The target is the epoxyqueuosine reductase QueH from Candidatus Glassbacteria.

Target sequence: MKHLLLHSCCAPCSPYVIRKLAEEYRVTVFFYNPNIHGPAEYELRLTEIRRLCAALGVELIEGGYDPDRYFARVGPLAFSGEGGERCSECFRLRLEEACQVARQIGASVVATTLSVSPHKKTRQINSQGRSAAGKYEGLAFLEADFKKKEGYRISCELSREYGFYRQNYCGCIFSKAESERRDNTDPAPPRG

Starting design, a 64-residue minibinder: QREIEATKKDYYEMFKVWVAAYNNPESSGLSPKEHTRLRELLMEIAAEFLRLGGKPESVRVTVN

In silico complex, binder last:
Amino acid sequence: MKHLLLHSCCAPCSPYVIRKLAEEYRVTVFFYNPNIHGPAEYELRLTEIRRLCAALGVELIEGGYDPDRYFARVGPLAFSGEGGERCSECFRLRLEEACQVARQIGASVVATTLSVSPHKKTRQINSQGRSAAGKYEGLAFLEADFKKKEGYRISCELSREYGFYRQNYCGCIFSKAESERRDNTDPAPPRG
Amino acid sequence: QREIEATKKDYYEMFKVWVAAYNNPESSGLSPKEHTRLRELLMEIAAEFLRLGGKPESVRVTVN
């Protein structure tokens, strides 16, 4: 089977995607999310993906926590709004690193769980992934939309079975601030 | 209400000035510790602006 590196934005988005891809690929999960604000939130989310990968018997590579790199790239775009230039640059940063790591381990395909969330624009994600993978001969980005009706619902059900921390924002401070303005009485779907 | 709009404008202007300093550390003379502290401050300023409902277009002076 071809070796695929799966960028995982968060544990709740990951179990369905891992199961689906494992049917065709040898899957290595890559956790690299420098957007997560604060060491405590980062450790919480990292602990969850560790637990999931251990339970599924899937290899996990942990990327570095580098908030300075994140802010240098994304901070000037802070006010572009959820789903705007800020998020597009955030996706680019994460997917560029994923493609670099895929090259280093000899994987030939990269995918991401970013597109599981209904709050994220699949077109932005696929554009950034395609561009990042294109920098490397023999590396392809798997353009998929895992949030289609069944994928999102199944991800929510699996997240409940694993008892994951419910995430109502992607982890960045800007998204958190915007989330705090929304009506707080409703349960929210997982966000990575 | 007027205080909220003035506060949003102050946060926006502070952020714009200081993010440039953050991204030019040689010319700013910041130590690594000061650079980290500035990032933390800028992130809080931006978060507060957004928490107040701030948007770049809403803080521009409309004259003429």

Every structure and every change in binding described here comes from a structure prediction model's judgement of the interface; nothing has been measured in the lab.

## Design 1: V19L + L30F

Both mutations swap one nonpolar side chain for a larger one. V19 sits on the binder's first helix and packs against the target's F71 and P76. L30 lies in the loop between the helices and has no lasting contact with the target.

The V19L + L30F change seems to help, by a plain margin in the prediction, and becomes the new baseline. L19 rests on the same F71 and P76, and F30 still touches nothing steadily. Elsewhere, the binder's V59 reaches the target's E85 and R60 reaches P76 and L77, while Y22 lets go of A72. The contacts at the mutated sites don't explain the gain.

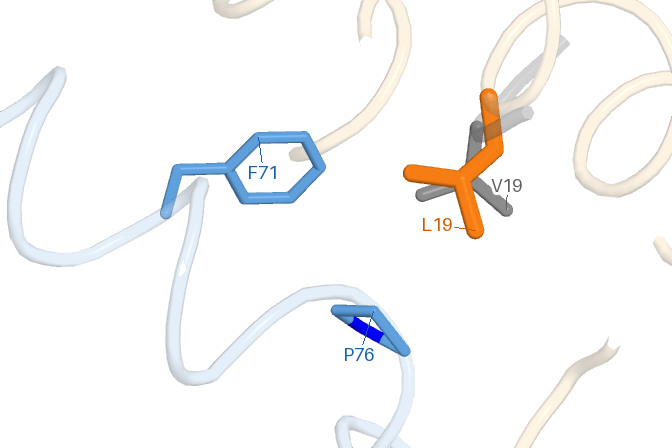
V19L beside the target's F71 and P76, with the old side chain in gray, the new one in orange and the target's residues in blue. In every panel, a dashed line is a polar contact in that particular model; the text counts only contacts that most of the models share.

## Design 2: L42V + F49K + L50Q + V59I

Three of these mutations fall on the binder's second helix. L42 packs on the target's F71, F49 on F79, and L50 on F79, F174 and E178. The fourth, V59, is on a strand near the binder's end and leans on E85.

L42V + F49K + L50Q + V59I probably impairs binding, and the predicted loss is large. The baseline stays. The model settles on no trustworthy placement, so there are no new contacts to read. A likely reason is that lysine and glutamine put polar groups where F49 and L50 had offered nonpolar surface to F79 and F174.

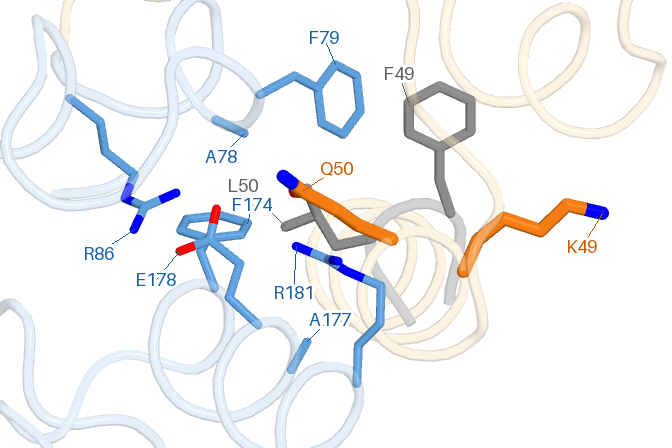
F49K and L50Q laid onto the earlier design's pose, near the target's A78, F79, R86, F174, A177, E178 and R181.

## Design 3: F15Y + F49Y + L50Y + R51S

Three positions become tyrosine and one becomes serine. In the baseline, F15 on helix 1 packs on the target's F71 and F79. On helix 2, F49 covers F79, L50 covers F79, F174 and E178, and R51 packs on A177 and forms a salt bridge with E180.

Taken as a set, F15Y + F49Y + L50Y + R51S appears to disfavor binding, with a large predicted drop, so the baseline is unchanged. Y15 hydrogen-bonds to the backbone of G75 but loses F71. Y50 gains hydrogen bonds to R86 and to the backbone of A78, F79 and G81, yet gives up F174. S51 only grazes A177 and R181. The lost salt bridge probably matters, since serine carries no charge to offer E180.

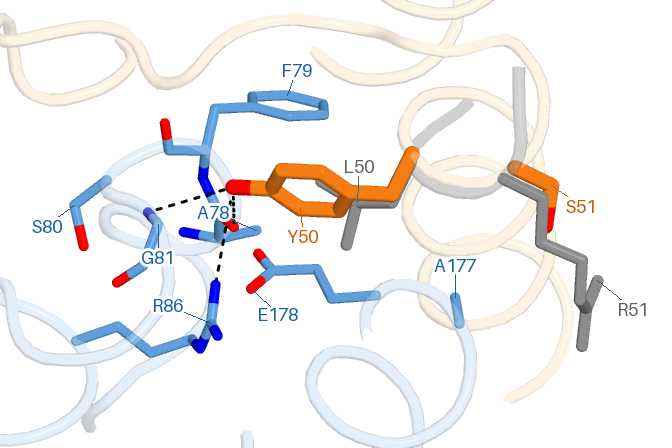
L50Y and R51S near the target's A78, F79, S80, G81, R86, A177 and E178.

## Design 4: F15Y + R51Q

F15 again becomes tyrosine, starting from its packing on the target's F71 and F79. R51, which pairs with E180 and packs on A177, becomes glutamine: still polar, but neutral.

The F15Y + R51Q change seems to hurt, and the model expects the damage to be large. The baseline carries on. No reliable pose emerges, so the fate of either side chain is unknown. One plausible cause is the missing positive charge opposite E180, though this pair can't separate it from the effect of F15Y.

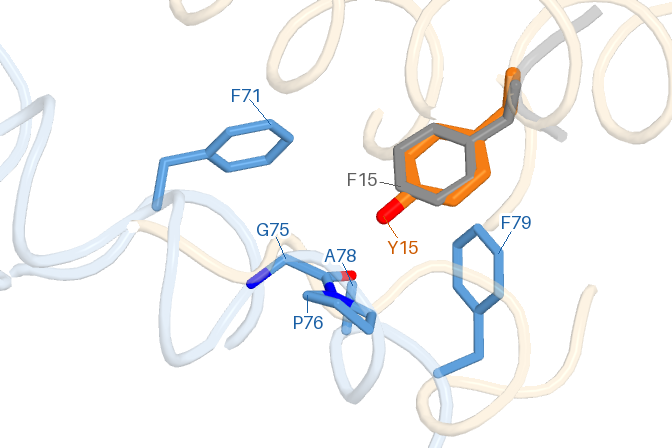
F15Y laid onto the earlier design's pose, near the target's F71, G75, P76, A78 and F79.

## Design 5: R39I + L50K + L52Y + R60F

R39, on helix 2, packs on the target's P67, D68 and F71 and makes a salt bridge with D68. L50 packs on F79, F174 and E178. L52, just past the helix, brushes R181, and R60, on the strand, packs on P76 and L77.

R39I + L50K + L52Y + R60F probably impairs binding, by a wide predicted margin. The baseline holds. The modelled complex is too uncertain to show what the new residues touch. Part of the problem may be that isoleucine can offer D68 neither a charge nor a hydrogen bond.

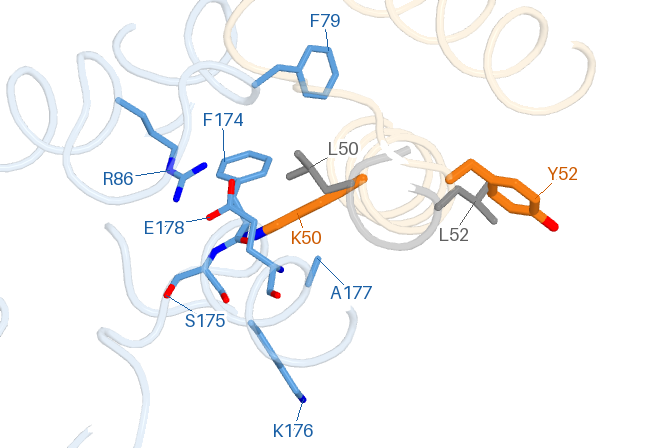
L50K and L52Y laid onto the earlier design's pose, near the target's F79, R86, F174, S175, K176, A177 and E178.

## Design 6: P25K + M43I

P25 is in the loop between the helices and has no steady partner on the target. M43, on helix 2, packs on H37, Y70, F71 and I173.

Taken together, P25K + M43I appears to disfavor binding, a plain rather than drastic loss in the prediction. The baseline remains. K25 is as idle as P25 was. I43 stays on H37, F71 and I173 but loses Y70, and neighboring A47 loses I173. New links to the target's R182, a salt bridge from E48 and a backbone hydrogen bond from R51, don't rescue the design. Isoleucine is nonpolar too, but its shorter side chain may cover less of this surface.

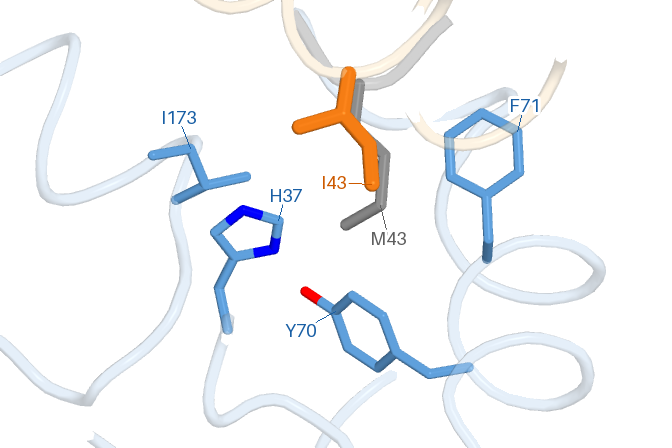
M43I near the target's H37, Y70, F71 and I173.

## Design 7: R39H + A46E + P56S + V61S

R39 packs on the target's P67, D68 and F71 and pairs with D68. A46, also on helix 2, packs on F79 and F174. P56, in a loop, covers F79. V61, on the strand, packs on P76 and F79 and shares a backbone hydrogen bond with P76.

The R39H + A46E + P56S + V61S change seems to hurt badly, as the model sees it, and the baseline is kept. With no dependable pose, the new contacts can't be described. A46E is a reasonable suspect, because it places a negative charge beside two phenylalanines, but the other mutations may contribute.

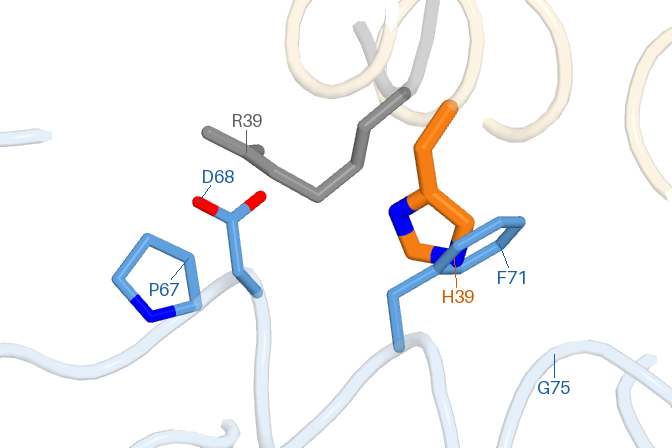
R39H laid onto the earlier design's pose, near the target's P67, D68, F71 and G75.

## Design 8: Y12F + L50S

Y12, on helix 1, packs on the target's F79, and the mutation removes only its hydroxyl. L50 packs on F79, F174 and E178, and serine is much smaller.

Y12F + L50S probably impairs binding, with a large predicted loss, and the baseline is not replaced. The model can't place the complex with confidence. Serine is probably too small and too polar to stand in for leucine against F79 and F174, although Y12F hasn't been ruled out.

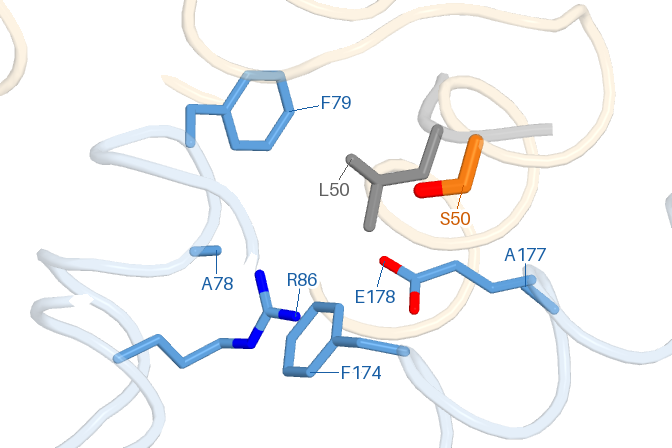
L50S near the target's A78, F79, R86, F174, A177 and E178.

## Design 9: D10E + R39N

D10, on helix 1, has no steady contact with the target, and glutamate keeps its charge. R39 packs on P67, D68 and F71 and forms the salt bridge with D68; asparagine is shorter and neutral.

Taken as a pair, D10E + R39N appears to favor binding, a plain predicted gain, and it becomes the new baseline. E10 still touches nothing steadily. N39 keeps F71 and trades the salt bridge for a hydrogen bond to D68. On helix 1, K8 gains F79, and Y11 gains A78 and a hydrogen bond to the backbone of G75, while F15 loses F79 and L19 loses F71 and P76. Asparagine may suffice here because it is still polar enough to satisfy D68, but the contacts don't show why the design improves.

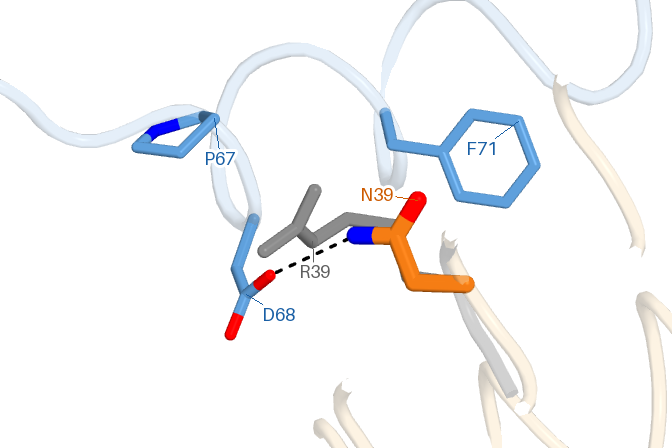
R39N near the target's P67, D68 and F71.

## Design 10: L19M + M43Y

In the new baseline, L19 packs on the target's A72, and M43 packs on F71 and I173.

The L19M + M43Y change seems to hurt, and the predicted loss is large. The baseline stands. M19 still packs on A72. Y43 keeps I173 and gains H37 but loses F71. Around them, N39 drops its hydrogen bond to D68, F15 loses A72 and A47 loses I173. Y12 gains a hydrogen bond to the backbone of P76, and L50 gains A177 and a hydrogen bond from its own backbone to R181. Tyrosine's bulk and polarity may suit this nonpolar spot less well than methionine.

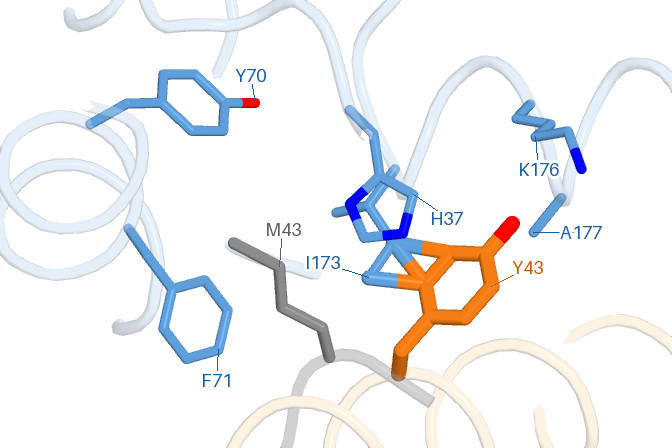
M43Y near the target's H37, Y70, F71, I173, K176 and A177.

## Design 11: Y11W + L50I + R51F + L52N

Y11 packs on the target's A78 and F79 and hydrogen-bonds to the backbone of G75. L50 packs on F79, F174 and E178. R51 packs on A177 and pairs with E180, and L52 brushes R181.

Y11W + L50I + R51F + L52N probably impairs binding, again with a large predicted drop. The baseline is retained. The binder now sits differently on the target. W11 barely meets F79 and has lost G75, I50 keeps F174 and E178 but not F79, F51 packs on E178 and R181, and N52 has no steady partner. Phenylalanine can't replace arginine's charge opposite E180, which may be part of the cause.

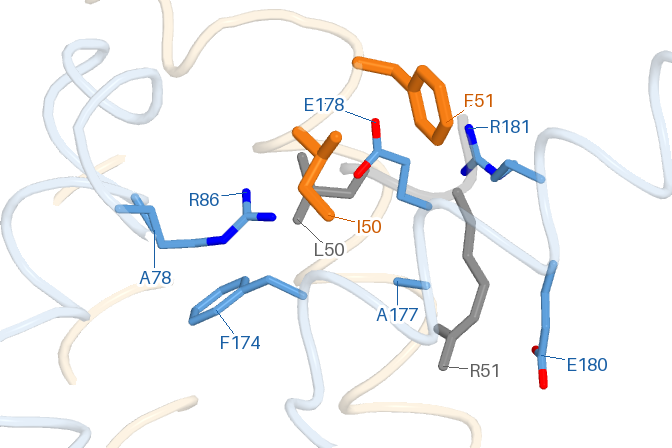
L50I and R51F near the target's A78, R86, F174, A177, E178, E180 and R181.

## Design 12: F15Y + L19K

F15 packs on the target's F71, A72, G75 and P76. L19, one helical turn along, packs on A72.

Taken as a pair, F15Y + L19K appears to be binding-neutral: the model ranks it about level with the baseline, which is kept. Y15 holds F71, G75 and P76 and hydrogen-bonds to the backbone of F71 and A72. K19 stays on A72 and hydrogen-bonds to its backbone. Y11 loses A78. Both new side chains are polar but long enough to keep most of the old packing, which may be why little changes.

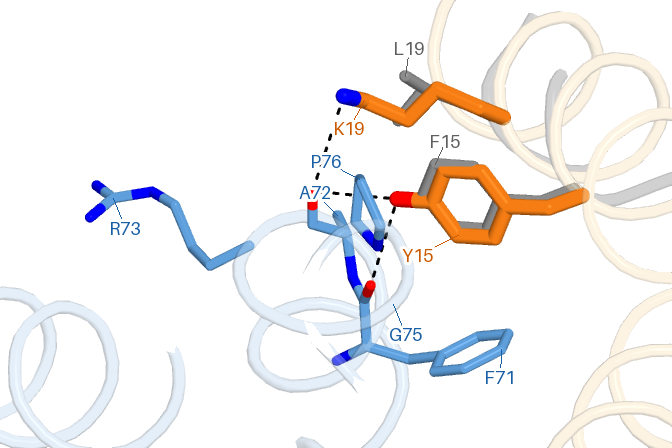
F15Y and L19K near the target's F71, A72, R73, G75 and P76.

## Design 13: M43I + G53D

M43 packs on the target's F71 and I173. G53, in the loop after helix 2, just touches R181.

The M43I + G53D change seems to hurt, severely in the model's view, and the baseline is unchanged. The predicted pose is too unsure to yield contacts. An acid near R181 might look attractive on charge alone, so the result has no clear explanation, and the two mutations can't be told apart.

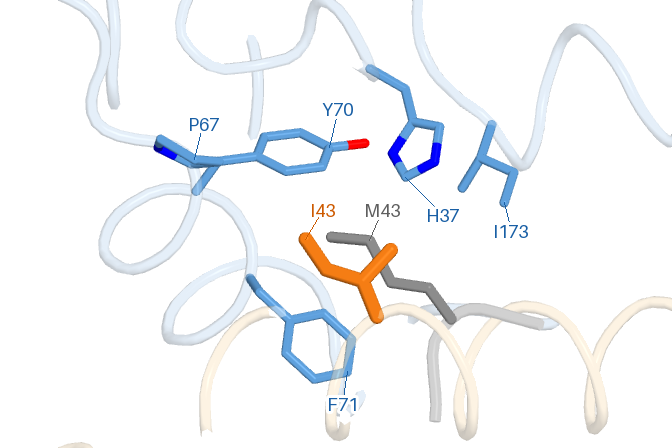
M43I laid onto the earlier design's pose, near the target's H37, P67, Y70, F71 and I173.

## Design 14: Y12H + M43E

Y12 packs on the target's P76 and F79, and M43 on F71 and I173.

Y12H + M43E probably impairs binding, by a plain predicted margin. The baseline continues. H12 keeps both P76 and F79. E43 finds a hydrogen bond to H37 and stays on I173 but leaves F71. N39 loses its hydrogen bond to D68, and both A46 and L50 come away from F79. A charged glutamate is probably a poor match for the nonpolar surface that methionine covered.

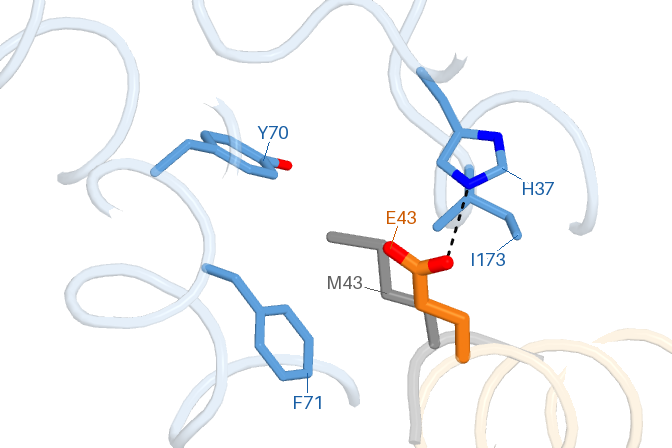
M43E near the target's H37, Y70, F71 and I173.

## Design 15: R51N + G53R

R51 packs on the target's A177 and pairs with E180. G53 lightly touches R181.

Taken together, R51N + G53R appears to disfavor binding, with a large predicted loss, and the baseline is kept. No firm pose is available. Both mutations look awkward on charge: asparagine gives up the positive partner for E180, and the new arginine lands near the target's own R181.

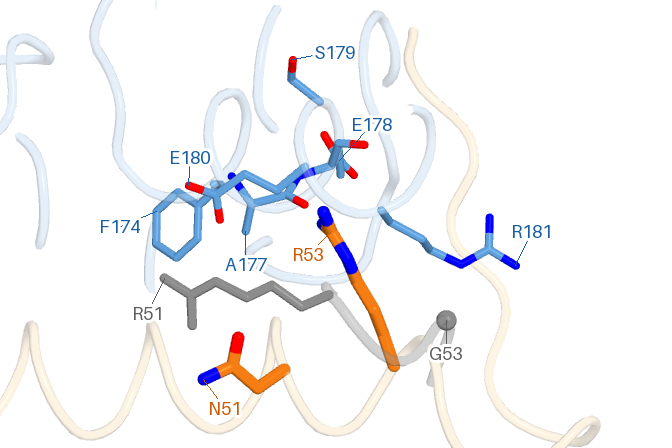
R51N and G53R laid onto the earlier design's pose, near the target's F174, A177, E178, S179, E180 and R181.

## Design 16: G29S + H35V + N39R + G53P

G29, in the loop between the helices, has no steady contact, and H35, early in helix 2, only grazes the target's D68. N39 hydrogen-bonds to D68 and packs on F71; the mutation restores the starting arginine. G53 brushes R181.

The G29S + H35V + N39R + G53P change seems to help, a plain gain by prediction, and it becomes the new baseline. R39 again packs on P67, D68 and F71 and forms its salt bridge with D68. S29 and V35 have no steady contact, and P53 touches R181 as lightly as glycine did. M43 gains H37, and Y11 loses A78. The opposite charges of R39 and D68 may contribute, but the other mutations came along too.

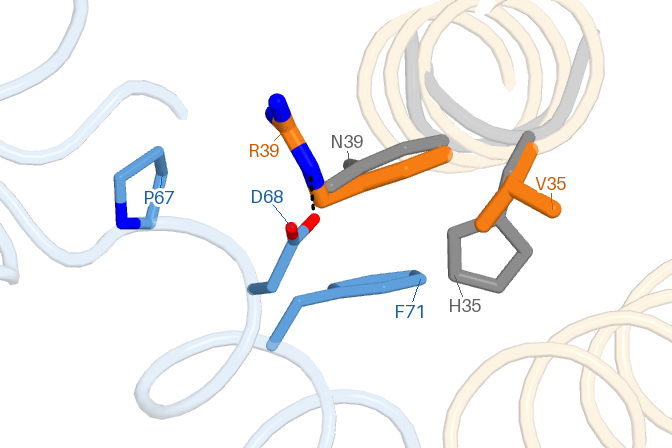
H35V and N39R near the target's P67, D68 and F71.

## Design 17: W18R + L50Y

W18, on helix 1, packs on the target's D68, F71 and A72. L50 packs on F79, F174 and E178.

W18R + L50Y probably impairs binding, with a large predicted drop, so the baseline stays. The binder shifts on the target. R18 finds no steady partner. Y50 keeps its old neighbors, adds A78 and G81, and hydrogen-bonds to R86 and to the backbone of A78, S80 and G81; its own backbone also bonds to R181. Meanwhile, Y11 loses F71 and its hydrogen bond to G75. Losing tryptophan's broad aromatic surface may outweigh what Y50 gains.

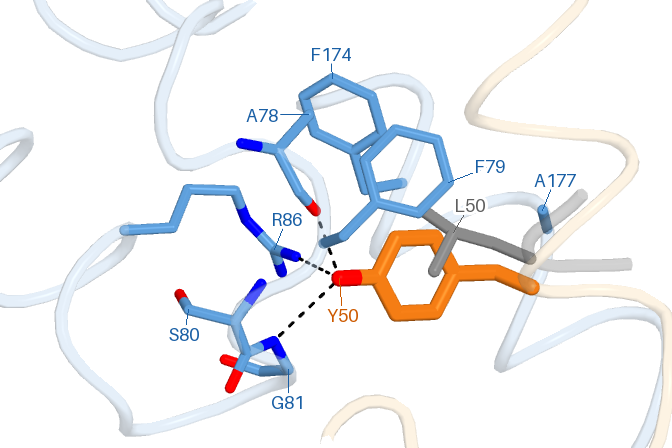
L50Y near the target's A78, F79, S80, G81, R86, F174 and A177.

## Design 18: L19Y + A46L

L19 packs on the target's A72. A46 packs on F79 and F174.

Taken as a pair, L19Y + A46L appears to disfavor binding, and the predicted loss is large. The baseline is not replaced. Y19 still packs on A72, and L46 keeps F79 and F174 while adding A78. F15 loses A72. These contacts don't account for so large a drop; added bulk at a close-packed position is one possibility.

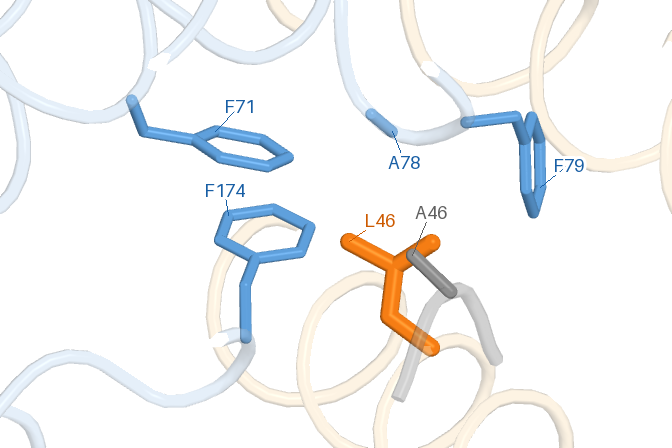
A46L near the target's F71, A78, F79 and F174.

## What this target wants from a binder

The best design overall is Design 16, predicted to bind far better than the starting design. It carries V19L, L30F, D10E, G29S, H35V and G53P, with arginine back at position 39.

Final design: QREIEATKKEYYEMFKVWLAAYNNPESSSFSPKEVTRLRELLMEIAAEFLRLPGKPESVRVTVN

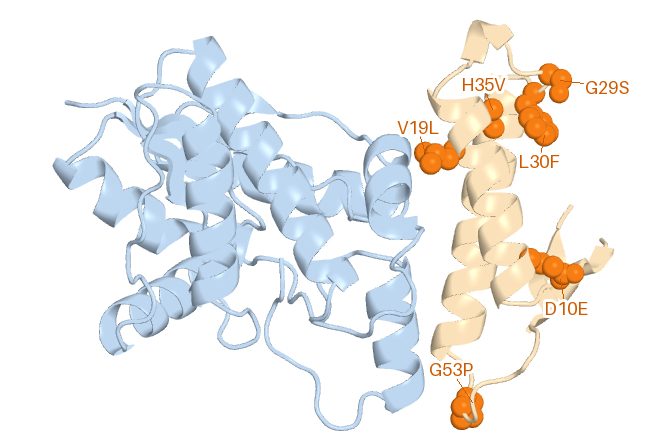
The whole final complex, with the target in pale blue, the binder in pale orange and the side chains that differ from the start as orange spheres.

Every design here changed more than one residue, so these lessons are what the predictions favor, not isolated effects.

The heart of the interface is nonpolar. The target's F71, F79, F174 and I173 are met by the binder's F15, W18, L42, M43, A46, F49 and L50. Leucine at 50 looks hardest to replace: glutamine, lysine, serine, isoleucine and tyrosine all appear in designs with large predicted losses, even where tyrosine adds hydrogen bonds. Methionine suits 43 better than isoleucine, tyrosine or glutamate seem to. At 46, small and nonpolar is the safe choice, since glutamate and leucine both sit in poor designs. Position 15 accepts phenylalanine, and probably tyrosine.

Charge matters at the edges. Keep arginine at 51, opposite the target's E180; serine, glutamine, phenylalanine and asparagine all coincide with large predicted losses. At 39, facing D68, arginine and asparagine both appear in improved designs, while isoleucine and histidine appear only in poor ones.

Position 19 is harder to read. Leucine is carried in the best design and lysine looks tolerated, but methionine and tyrosine came with losses that their partner mutations may explain. At 53, proline is in the best design, while aspartate and arginine are in poor ones.

Above all, avoid putting polar or charged groups against F79 and F174, and don't take a new hydrogen bond as proof of a better binder.